Substitutions in a nanobody directed at a CdiI immunity protein domain

A histidine near the start of a helix marks this binding site, with a phenylalanine in the loop just before it and a glycine just after. The target is a CdiI immunity protein domain-containing protein from Paracoccaceae, and the sequence used may represent only one domain of it. The binder is a 114-residue nanobody. All structures and binding effects here were computed, and only experiments could confirm them.

Target sequence: MNRAEYEKQMISAAILVFMGYLSHESRLCPALLEDHVDAETGEVFPHGWMARVTDAFCAGRLNQTERDTLLHEAEKHLKPEDDSLSNLIAVSFVENLPPPQEQGYKLIAGYPALLRQYAIVFGTR

Starting nanobody sequence: QVQLVESGGGLVQAEGSLRLSCLVSGDINSGYTMGWYRQAPGKQREFVARINSDGYARYADSVRGRFTISKDNSKKTLYLQMGSLQPEDTAVYYCRLGGLDVYWGQGTQVTVSS

Modelled complex:
């Protein structure tokens, strides 16, 4: 097994736990999960899922509990290490937030890891 | 480490087409997003198109239906097919690799004449 195949297997476990918790235990946008799992192969499309969850968050379609759960779980799991879950949060949640001109940082106020990543994403070069 | 090199920019007449390429070199870890941004003179850099590792693509409203983002993982190359080009599309186009760190290319100039 080459490194890419090994890393793909490890990625699926952590991401599946995260997606399962937000979708089933916290009932965050549960219908979206079905749209991002291939029914024939079981393959998961977490980045599309996260992007759509982020769209709902930015559009004000999440209630307060759903927003708080999303922000807490994203903050908790966003680490500086190059792991699949941290990358999911960085590129499919934080990067899809409104830019500074639209004050997107206000949506994640109080979450230092998310704010730090936001600065990386929307900062200079 | 990671380097991004854009190519394919140039001068093209309105309603013309152009394809930009971005060659990615270095070790690319899982979970990256690849994208195109552009900056016109005197304006802020703006999002054009982005493609996730899942193949899920997103576009700015101003280019939807005219531009197509794609990637070829075997060639480590990101593409932007631009059709129905207008003078307002004139800008420096930047390739971007997103992750926990963000990498930018040096940009390629696209000029659309009327």
């Amino acid at each position: 097994m080459n490194r890419a195949e090994y890393e793909k297997q490890m990625i699926s476990a952590a991401i599946l736990v995260f997606m399962g918790y937000l979708s089933h235990e916290s009932r965050l946008c549960p219908a979206l999960l079905e749209d991002h799992v291939d029914a024939e192969t079981g393959e998961v499309f977490p980045h599309g899922w996260m992007a759509r969850v982020t769209d709902a968050f930015c559009a004000g379609r999440l209630n307060q509990t759903e927003r708080d759960t999303l922000l807490h779980e994203a903050e908790k799991h966003l680490k500086p290490e190059d792991d699949s879950l941290s990358n999911l949060i960085a590129v499919s949640f934080v990067e899809n937030l409104p830019p500074p001109q639209e004050q997107g940082y206000k949506l994640i106020a109080g979450y230092p890891a998310l704010l730090r990543q936001y600065a990386i994403v929307f900062g200079t070069r | 480490q990671v380097q991004l090199v854009e190519s394919g920019g140039g001068l093209v007449q309105a309603e013309g087409s152009l394809r930009l390429s971005c060659l990615v070199s270095g070790d690319i870890n899982s979970g990256y997003t690849m994208g195109w941004y552009r900056q016109a003179p005197g304006k802020q850099r703006e999002f054009v198109a982005r493609i996730n590792s899942d193949g899920y693509a997103r576009y700015a409203d101003s280019v939807r239906g005219r531009f197509t983002i794609s990637k070829d993982n075997s060639k480590k190359t990101l593409y932007l097919q631009m059709g129905s080009l207008q003078p307002e599309d004139t800008a420096v186009y930047y390739c971007r690799l997103g992750g926990l760190d963000v990498y930018w290319g040096q940009g390629t100039q696209v000029t659309v004449s009327s």

Residues are numbered sequentially along each chain, not by an antibody scheme. In the starting model, the nanobody's CDR2 lay over that histidine, target H47, and reached across to target D55, E95 and N96. CDR1 touched target D82 and V91, while CDR3 met target S86, N87, E95 and Q117. Each trial made one substitution in the running best, which at first was the starting design.

Trial 1. L100W replaced a CDR3 leucine that rested against target S86 and N87. The variant was predicted to bind more weakly, and no reliable binding pose emerged. The indole may have been too large for the space beside this helix, though there were no dependable contacts to check that against. L100 stayed.

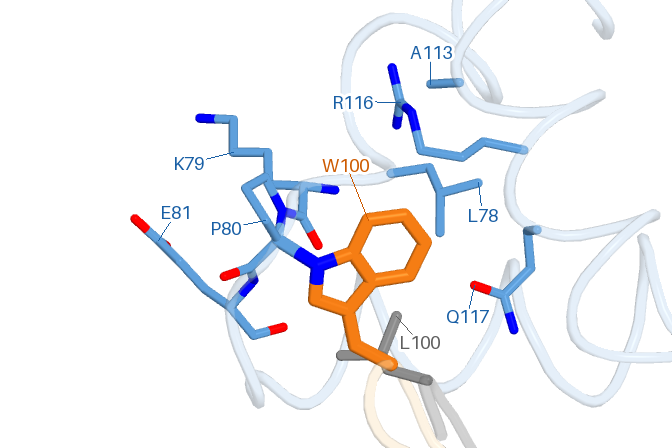
L100W near target K79, P80, E81 and Q117, with the old side chain gray, the new one orange and target residues blue. In every panel, a dashed line is a polar contact in that particular model; the description keeps to bonds found in a majority of the models.

Trial 2. D54N removed the charge from a CDR2 aspartate that lay against target F45 and H47 and hydrogen-bonded to the backbone of H47 and G48. Predicted binding weakened, and the complex could not be modelled with confidence. Backbone NH groups at the start of a helix often favor a carboxylate, which a neutral amide may have replaced poorly. D54 was retained.

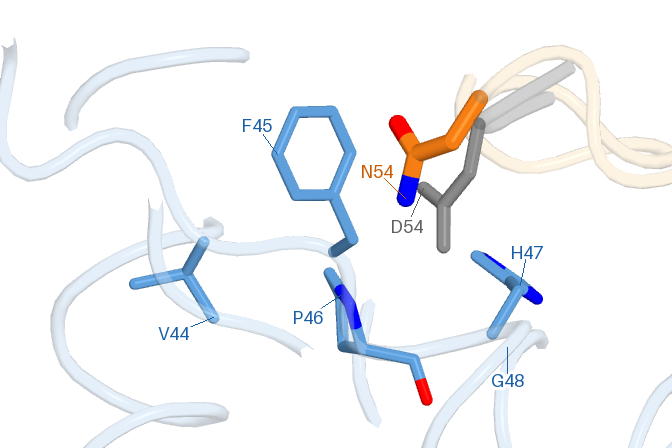
D54N laid onto the earlier design's pose, beside target F45, P46, H47 and G48.

Trial 3. N29H changed a CDR1 asparagine that touched target D82 and hydrogen-bonded to it. The variant was predicted to bind about as tightly as the running best. Histidine made the same contacts, suggesting that either polar side chain could serve this loop aspartate. The substitution was not carried forward.

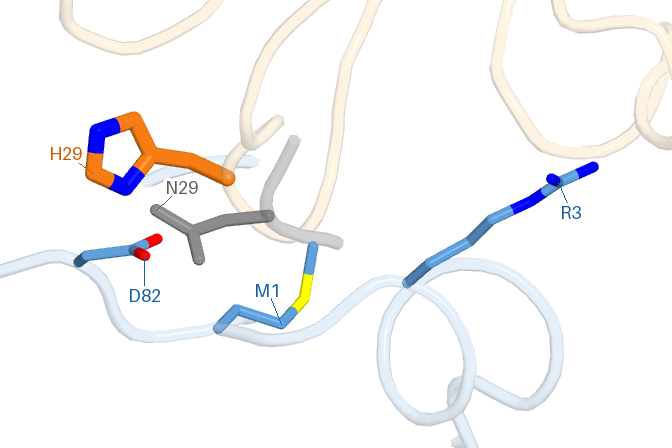
N29H with target M1, R3 and D82.

Trial 4. D54L put a hydrophobic side chain in place of the CDR2 aspartate that met target F45 and the backbone of H47 and G48. This design was predicted to bind more weakly, with no trustworthy pose. Leucine might seem a good neighbor for phenylalanine, but its side chain cannot accept hydrogen bonds. Together with D54N, the result pointed to a need for the carboxylate, and D54 stayed.

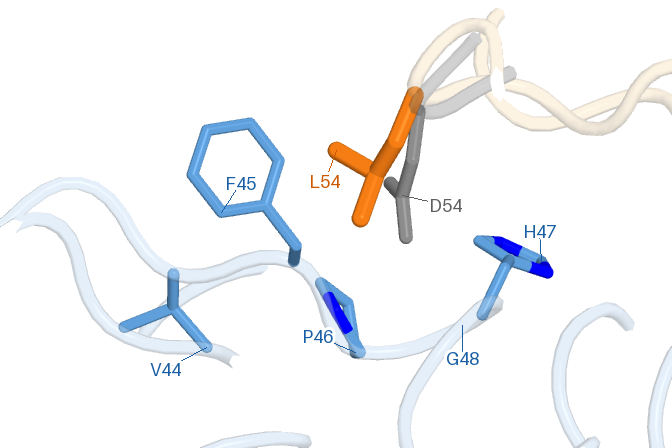
D54L laid onto the earlier design's pose, near target F45, H47 and G48.

Trial 5. N52T exchanged a CDR2 asparagine lying against target H47 for a shorter, branched residue. The variant was predicted to bind more tightly and became the running best. Threonine still touched H47, and binder T33 gained a hydrogen bond to target E95. However, binder R50 lost its salt bridge to E95, and binder S53 and D54 lost hydrogen bonds to target H47 and G48, respectively. A compact side chain may have seated the loop better, but these mixed changes did not clearly explain the gain.

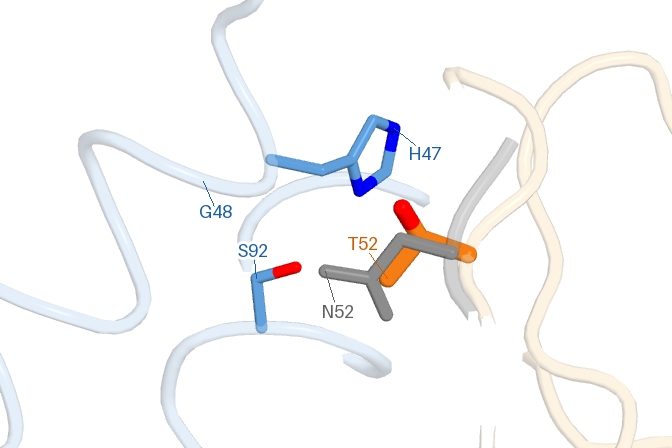
N52T beside target H47, G48 and S92.

Trial 6. G99H added a side chain to a CDR3 glycine whose backbone hydrogen-bonded to target Q117. The prediction was for weaker binding, so G99 remained. Histidine bonded to target D82 instead, while binder N29 lost its packing on D82 and binder V102 left target I120. Binder T33 traded its bond to target E95 for one to the V91 backbone. Although some CDR2 contacts returned, the bulky ring probably disturbed the fit of the neighboring loops.

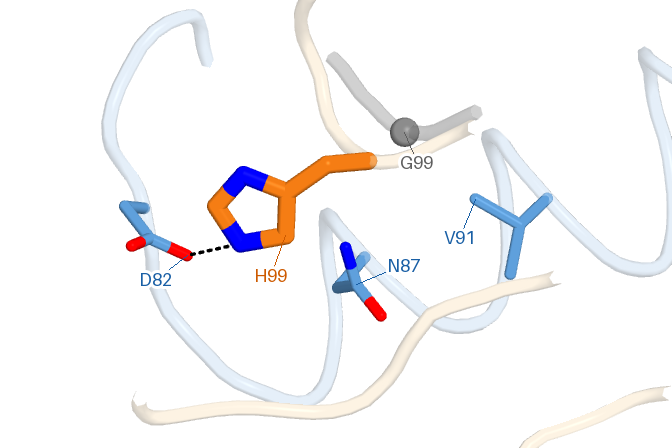
G99H with target D82, N87 and V91.

Trial 7. R58Y replaced a CDR2 arginine that formed a salt bridge with target D55 and both touched and hydrogen-bonded to target N96. The tyrosine variant was predicted to bind more weakly and was set aside. It kept the N96 interactions and added packing on target A51, but the salt bridge was gone, as was binder T33's packing on target E95. The added surface apparently did not make up for the missing charge pair.

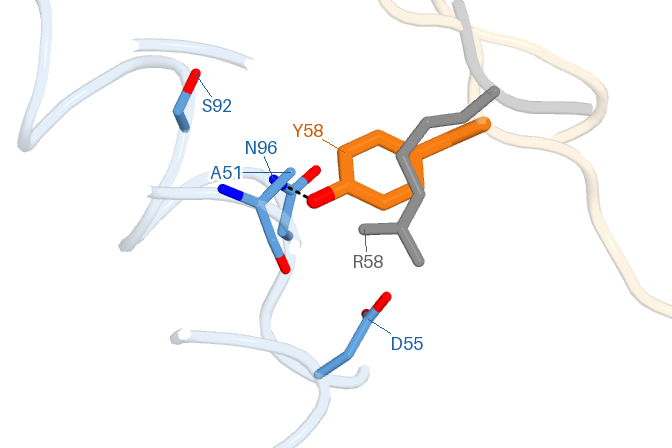
R58Y among target A51, D55, S92 and N96.

Trial 8. Y56Q altered a CDR2 tyrosine that lay across target G48 and A51. Modelled binding became weaker, and Y56 was kept. Glutamine reached G48 but not A51, and binder T33 and R50 both lost contact area with target E95. Glycine and alanine leave a flat patch on a helix, which an aromatic ring probably covered better than a flexible polar chain.

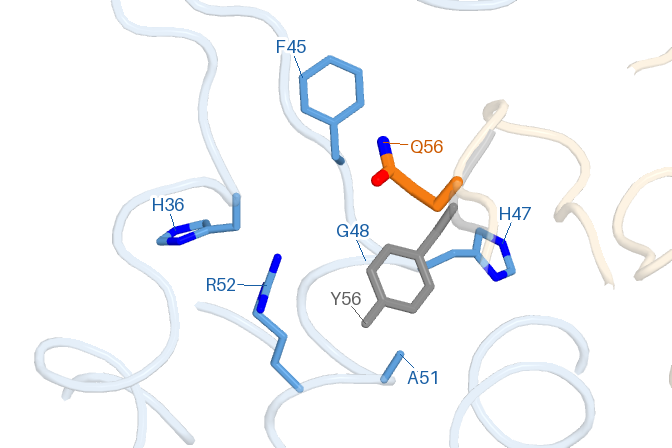
Y56Q near target H47, G48, A51 and R52.

Trial 9. R58K kept the positive charge at the CDR2 position that bridged target D55 and N96. The variant was predicted to bind more weakly, leaving R58 in place. Lysine preserved the D55 salt bridge but lost N96. Binder T33 also came away from target E95, while binder D54 and Y56 gained contacts with target G48 and R52. Tyrosine and lysine had each reproduced only part of arginine's role, suggesting that its broad, charged guanidinium served both partners at once.

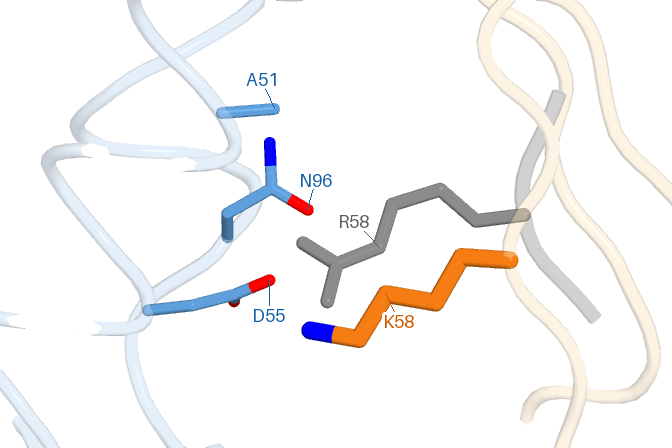
R58K with target A51, D55 and N96.

Trial 10. Y32R changed a CDR1 tyrosine that only grazed target V91. Weaker binding was predicted, and the substitution was dropped. Arginine found no lasting partner. Binder T33 lost its contacts with target E95 and binder V102 lost target I120, although framework Q44 gained a hydrogen bond to target Q101. The tyrosine may have supported the shape of the binding loops despite contributing little direct contact.

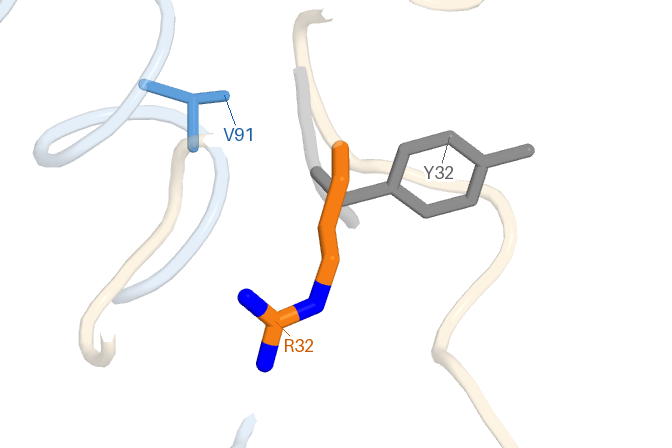
Y32R near target V91.

Trial 11. L100Y introduced a phenol ring at the CDR3 leucine, which in the running best sat against target S86 and A90. This variant was predicted to bind much more weakly, and its placement on the target was uncertain. As with tryptophan, the likeliest reading was that a large, rigid ring did not fit where leucine did. L100 was retained.

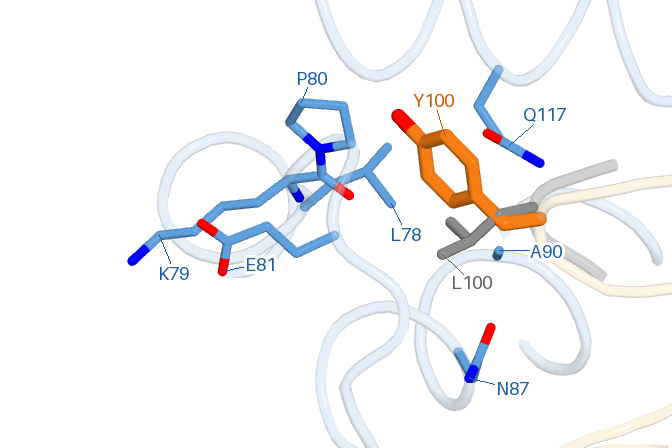
L100Y with target L78, K79, P80, E81, N87, A90 and Q117.

Trial 12. G31E gave a side chain to a CDR1 glycine that made only faint contact with target N87 and V91. The design was predicted to bind more tightly and became the running best. Glutamate packed against target I15, S84 and N87 and hydrogen-bonded to target H47. Nearby, binder N29 gained hydrogen bonds to the side chain and backbone of target D82, along with packing on N87. The glutamate appeared to fill unused space, with enough length to bring its carboxylate to the histidine.

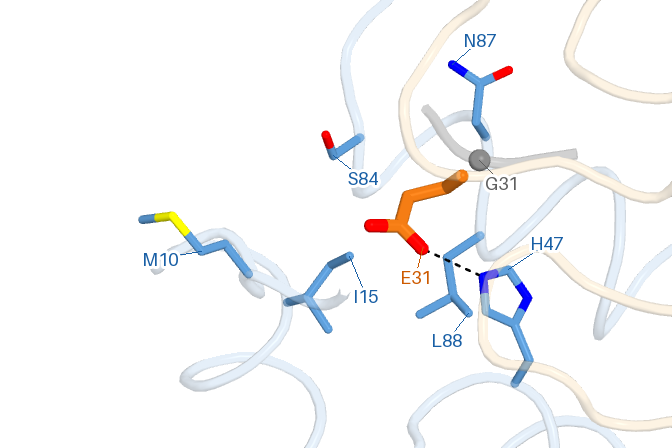
G31E among target I15, H47, S84, N87 and L88.

Trial 13. Y56A cut the CDR2 tyrosine covering target G48 and A51 back to a methyl group. Predicted binding was far weaker, so Y56 stayed. Alanine merely brushed target H47 and G48, and binder N29 lost its bond to the target D82 backbone. This agreed with the glutamine result: the flat patch seemed to need a broad side chain to cover it.

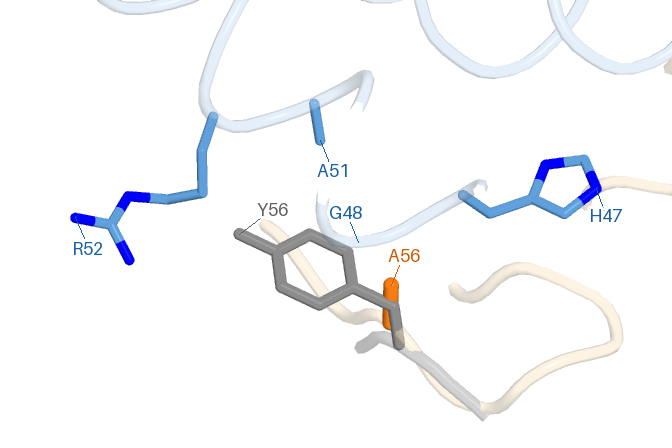
Y56A beside target H47, G48, A51 and R52.

Trial 14. T52E placed a longer, charged residue at the CDR2 threonine that touched target H47. The variant was predicted to bind much more weakly and yielded no credible pose. Threonine had outperformed asparagine here, so the space probably favored a compact, neutral group. Being near H47 was evidently not enough to make a position suit glutamate. T52 was kept.

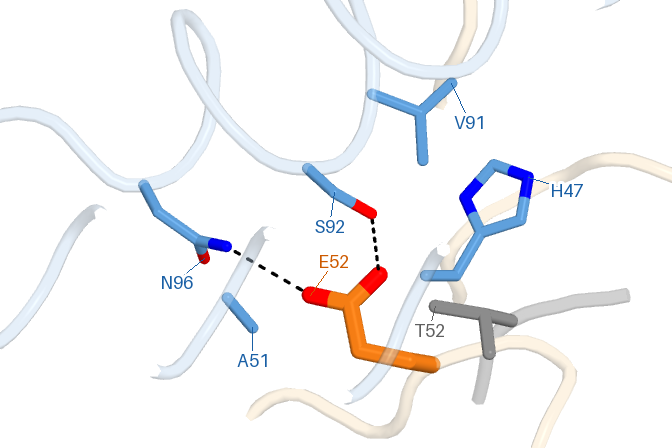
T52E with target H47, A51, V91, S92 and N96.

Trial 15. T33S removed a methyl group from a CDR1 threonine that rested on target V91 and hydrogen-bonded to target E95. Tighter binding was predicted, and this design became the running best. Serine kept both interactions and nothing changed elsewhere, so the contacts did not explain the gain. One possibility was that the smaller residue positioned its hydroxyl with less crowding.

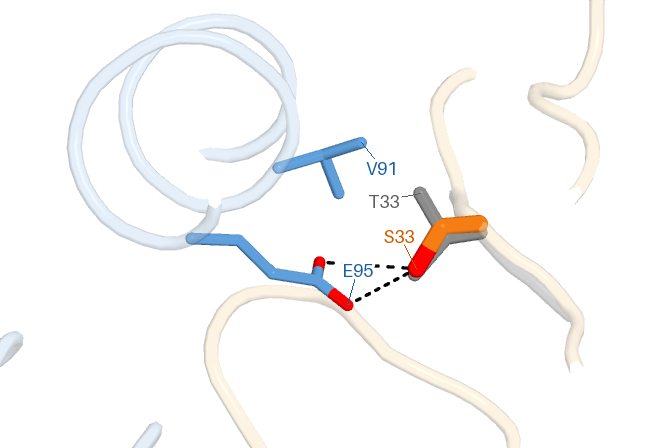
T33S beside target V91 and E95.

Trial 16. S33N replaced that CDR1 serine, which touched V91 and bonded to E95 on the target, with a larger amide. The variant was predicted to bind far more weakly, and S33 remained. Asparagine still touched V91 but bonded to its backbone instead of to E95. Binder N29 lost its hydrogen bonds to target D82 and binder E31 lost target I15, though binder L100 gained target A90. The extra bulk probably displaced CDR1, consistent with serine's advantage over threonine.

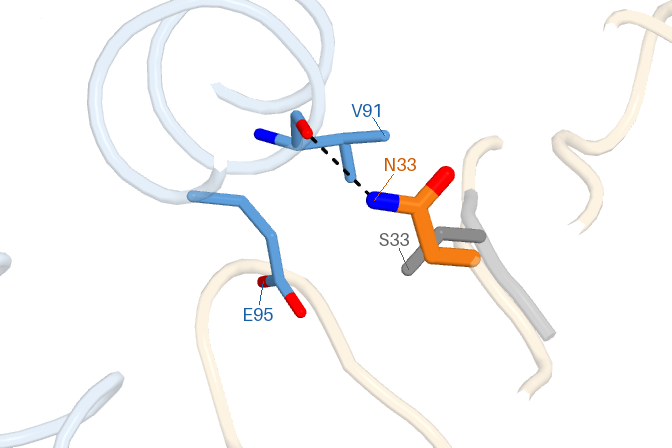
S33N with target V91 and E95.

Trial 17. G99T put a small branched residue at the CDR3 glycine whose backbone bonded to target Q117. Predicted binding was essentially unchanged, and the running best kept G99. Threonine only skimmed target N87, A90, V91 and Q117. Binder V102 gained packing on target V121, while binder L100 lost it on N87. The Q117 bond thus seemed dispensable, which suggested that histidine's earlier penalty had more to do with its size.

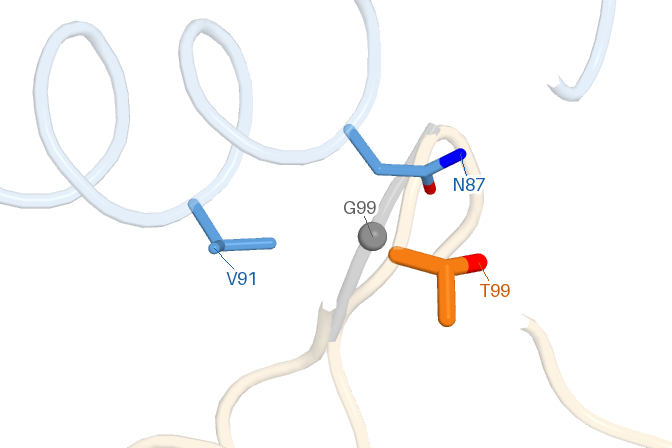
G99T near target N87 and V91.

Trial 18. S30R changed a CDR1 serine that touched target E7, bonded to it through the binder backbone, and also hydrogen-bonded to target S84. This design was predicted to bind much more weakly and was not kept. Arginine formed a salt bridge with target D82 but gave up E7 and S84, and binder N29 lost its contacts with D82 and N87. Small packing gains by binder R58 and L100 did not compensate. The new charge pair apparently came at the expense of a better-fitting polar network.

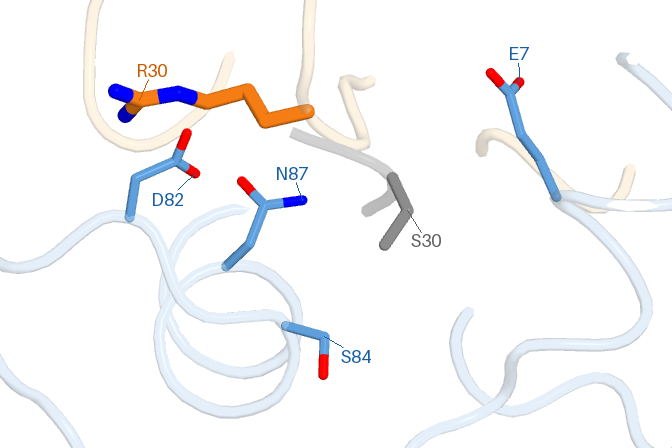
S30R among target E7, D82, S84 and N87.

The best design overall was the one from trial 15, carrying G31E, T33S and N52T. It was predicted to bind far more tightly than the starting nanobody, and its interface was modelled with confidence. The salt bridge from binder R50 to target E95 and the bond from binder S53 to target H47, both lost in trial 5, were present in this model.

Final nanobody sequence: QVQLVESGGGLVQAEGSLRLSCLVSGDINSEYSMGWYRQAPGKQREFVARITSDGYARYADSVRGRFTISKDNSKKTLYLQMGSLQPEDTAVYYCRLGGLDVYWGQGTQVTVSS

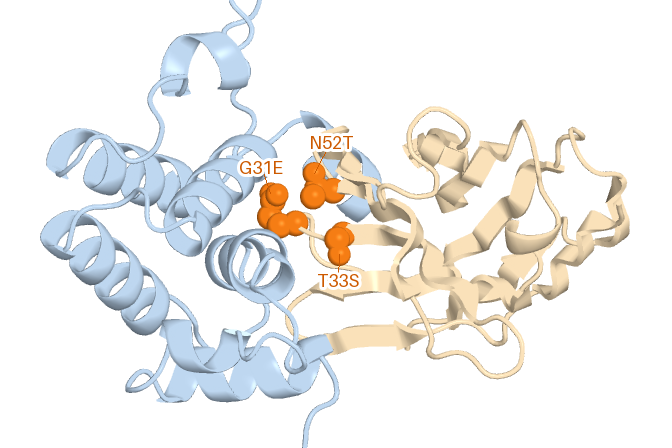
The whole final complex, with the target pale blue, the binder pale orange and the side chains that differ from the start shown as orange spheres.

The predictions favored a binder that surrounded target H47, with a long glutamate at binder position 31, a compact threonine at 52 and an aspartate at 54 to meet the helix backbone. They favored an aromatic ring at binder 56 over target G48 and A51, and arginine at 58 to span target D55 and N96. Target V91 and E95 were best served by a small hydroxyl at binder 33, with binder R50 and R96, neither of them varied, supplying salt bridges to E95. Serine at binder 30 suited target E7 and S84, and leucine at 100 suited S86 and N87. Binder position 29 tolerated asparagine or histidine, and 99 tolerated glycine or threonine.

The predictions argued against large rings at binder 99 and 100, longer side chains at 30, 33 and 52, and arginine in place of Y32. They also disfavored removing the charge at 54 or the ring at 56, and replacing R58 with a residue that reached only one of its partners. A new salt bridge or hydrogen bond was not favored when it displaced the contacts around it.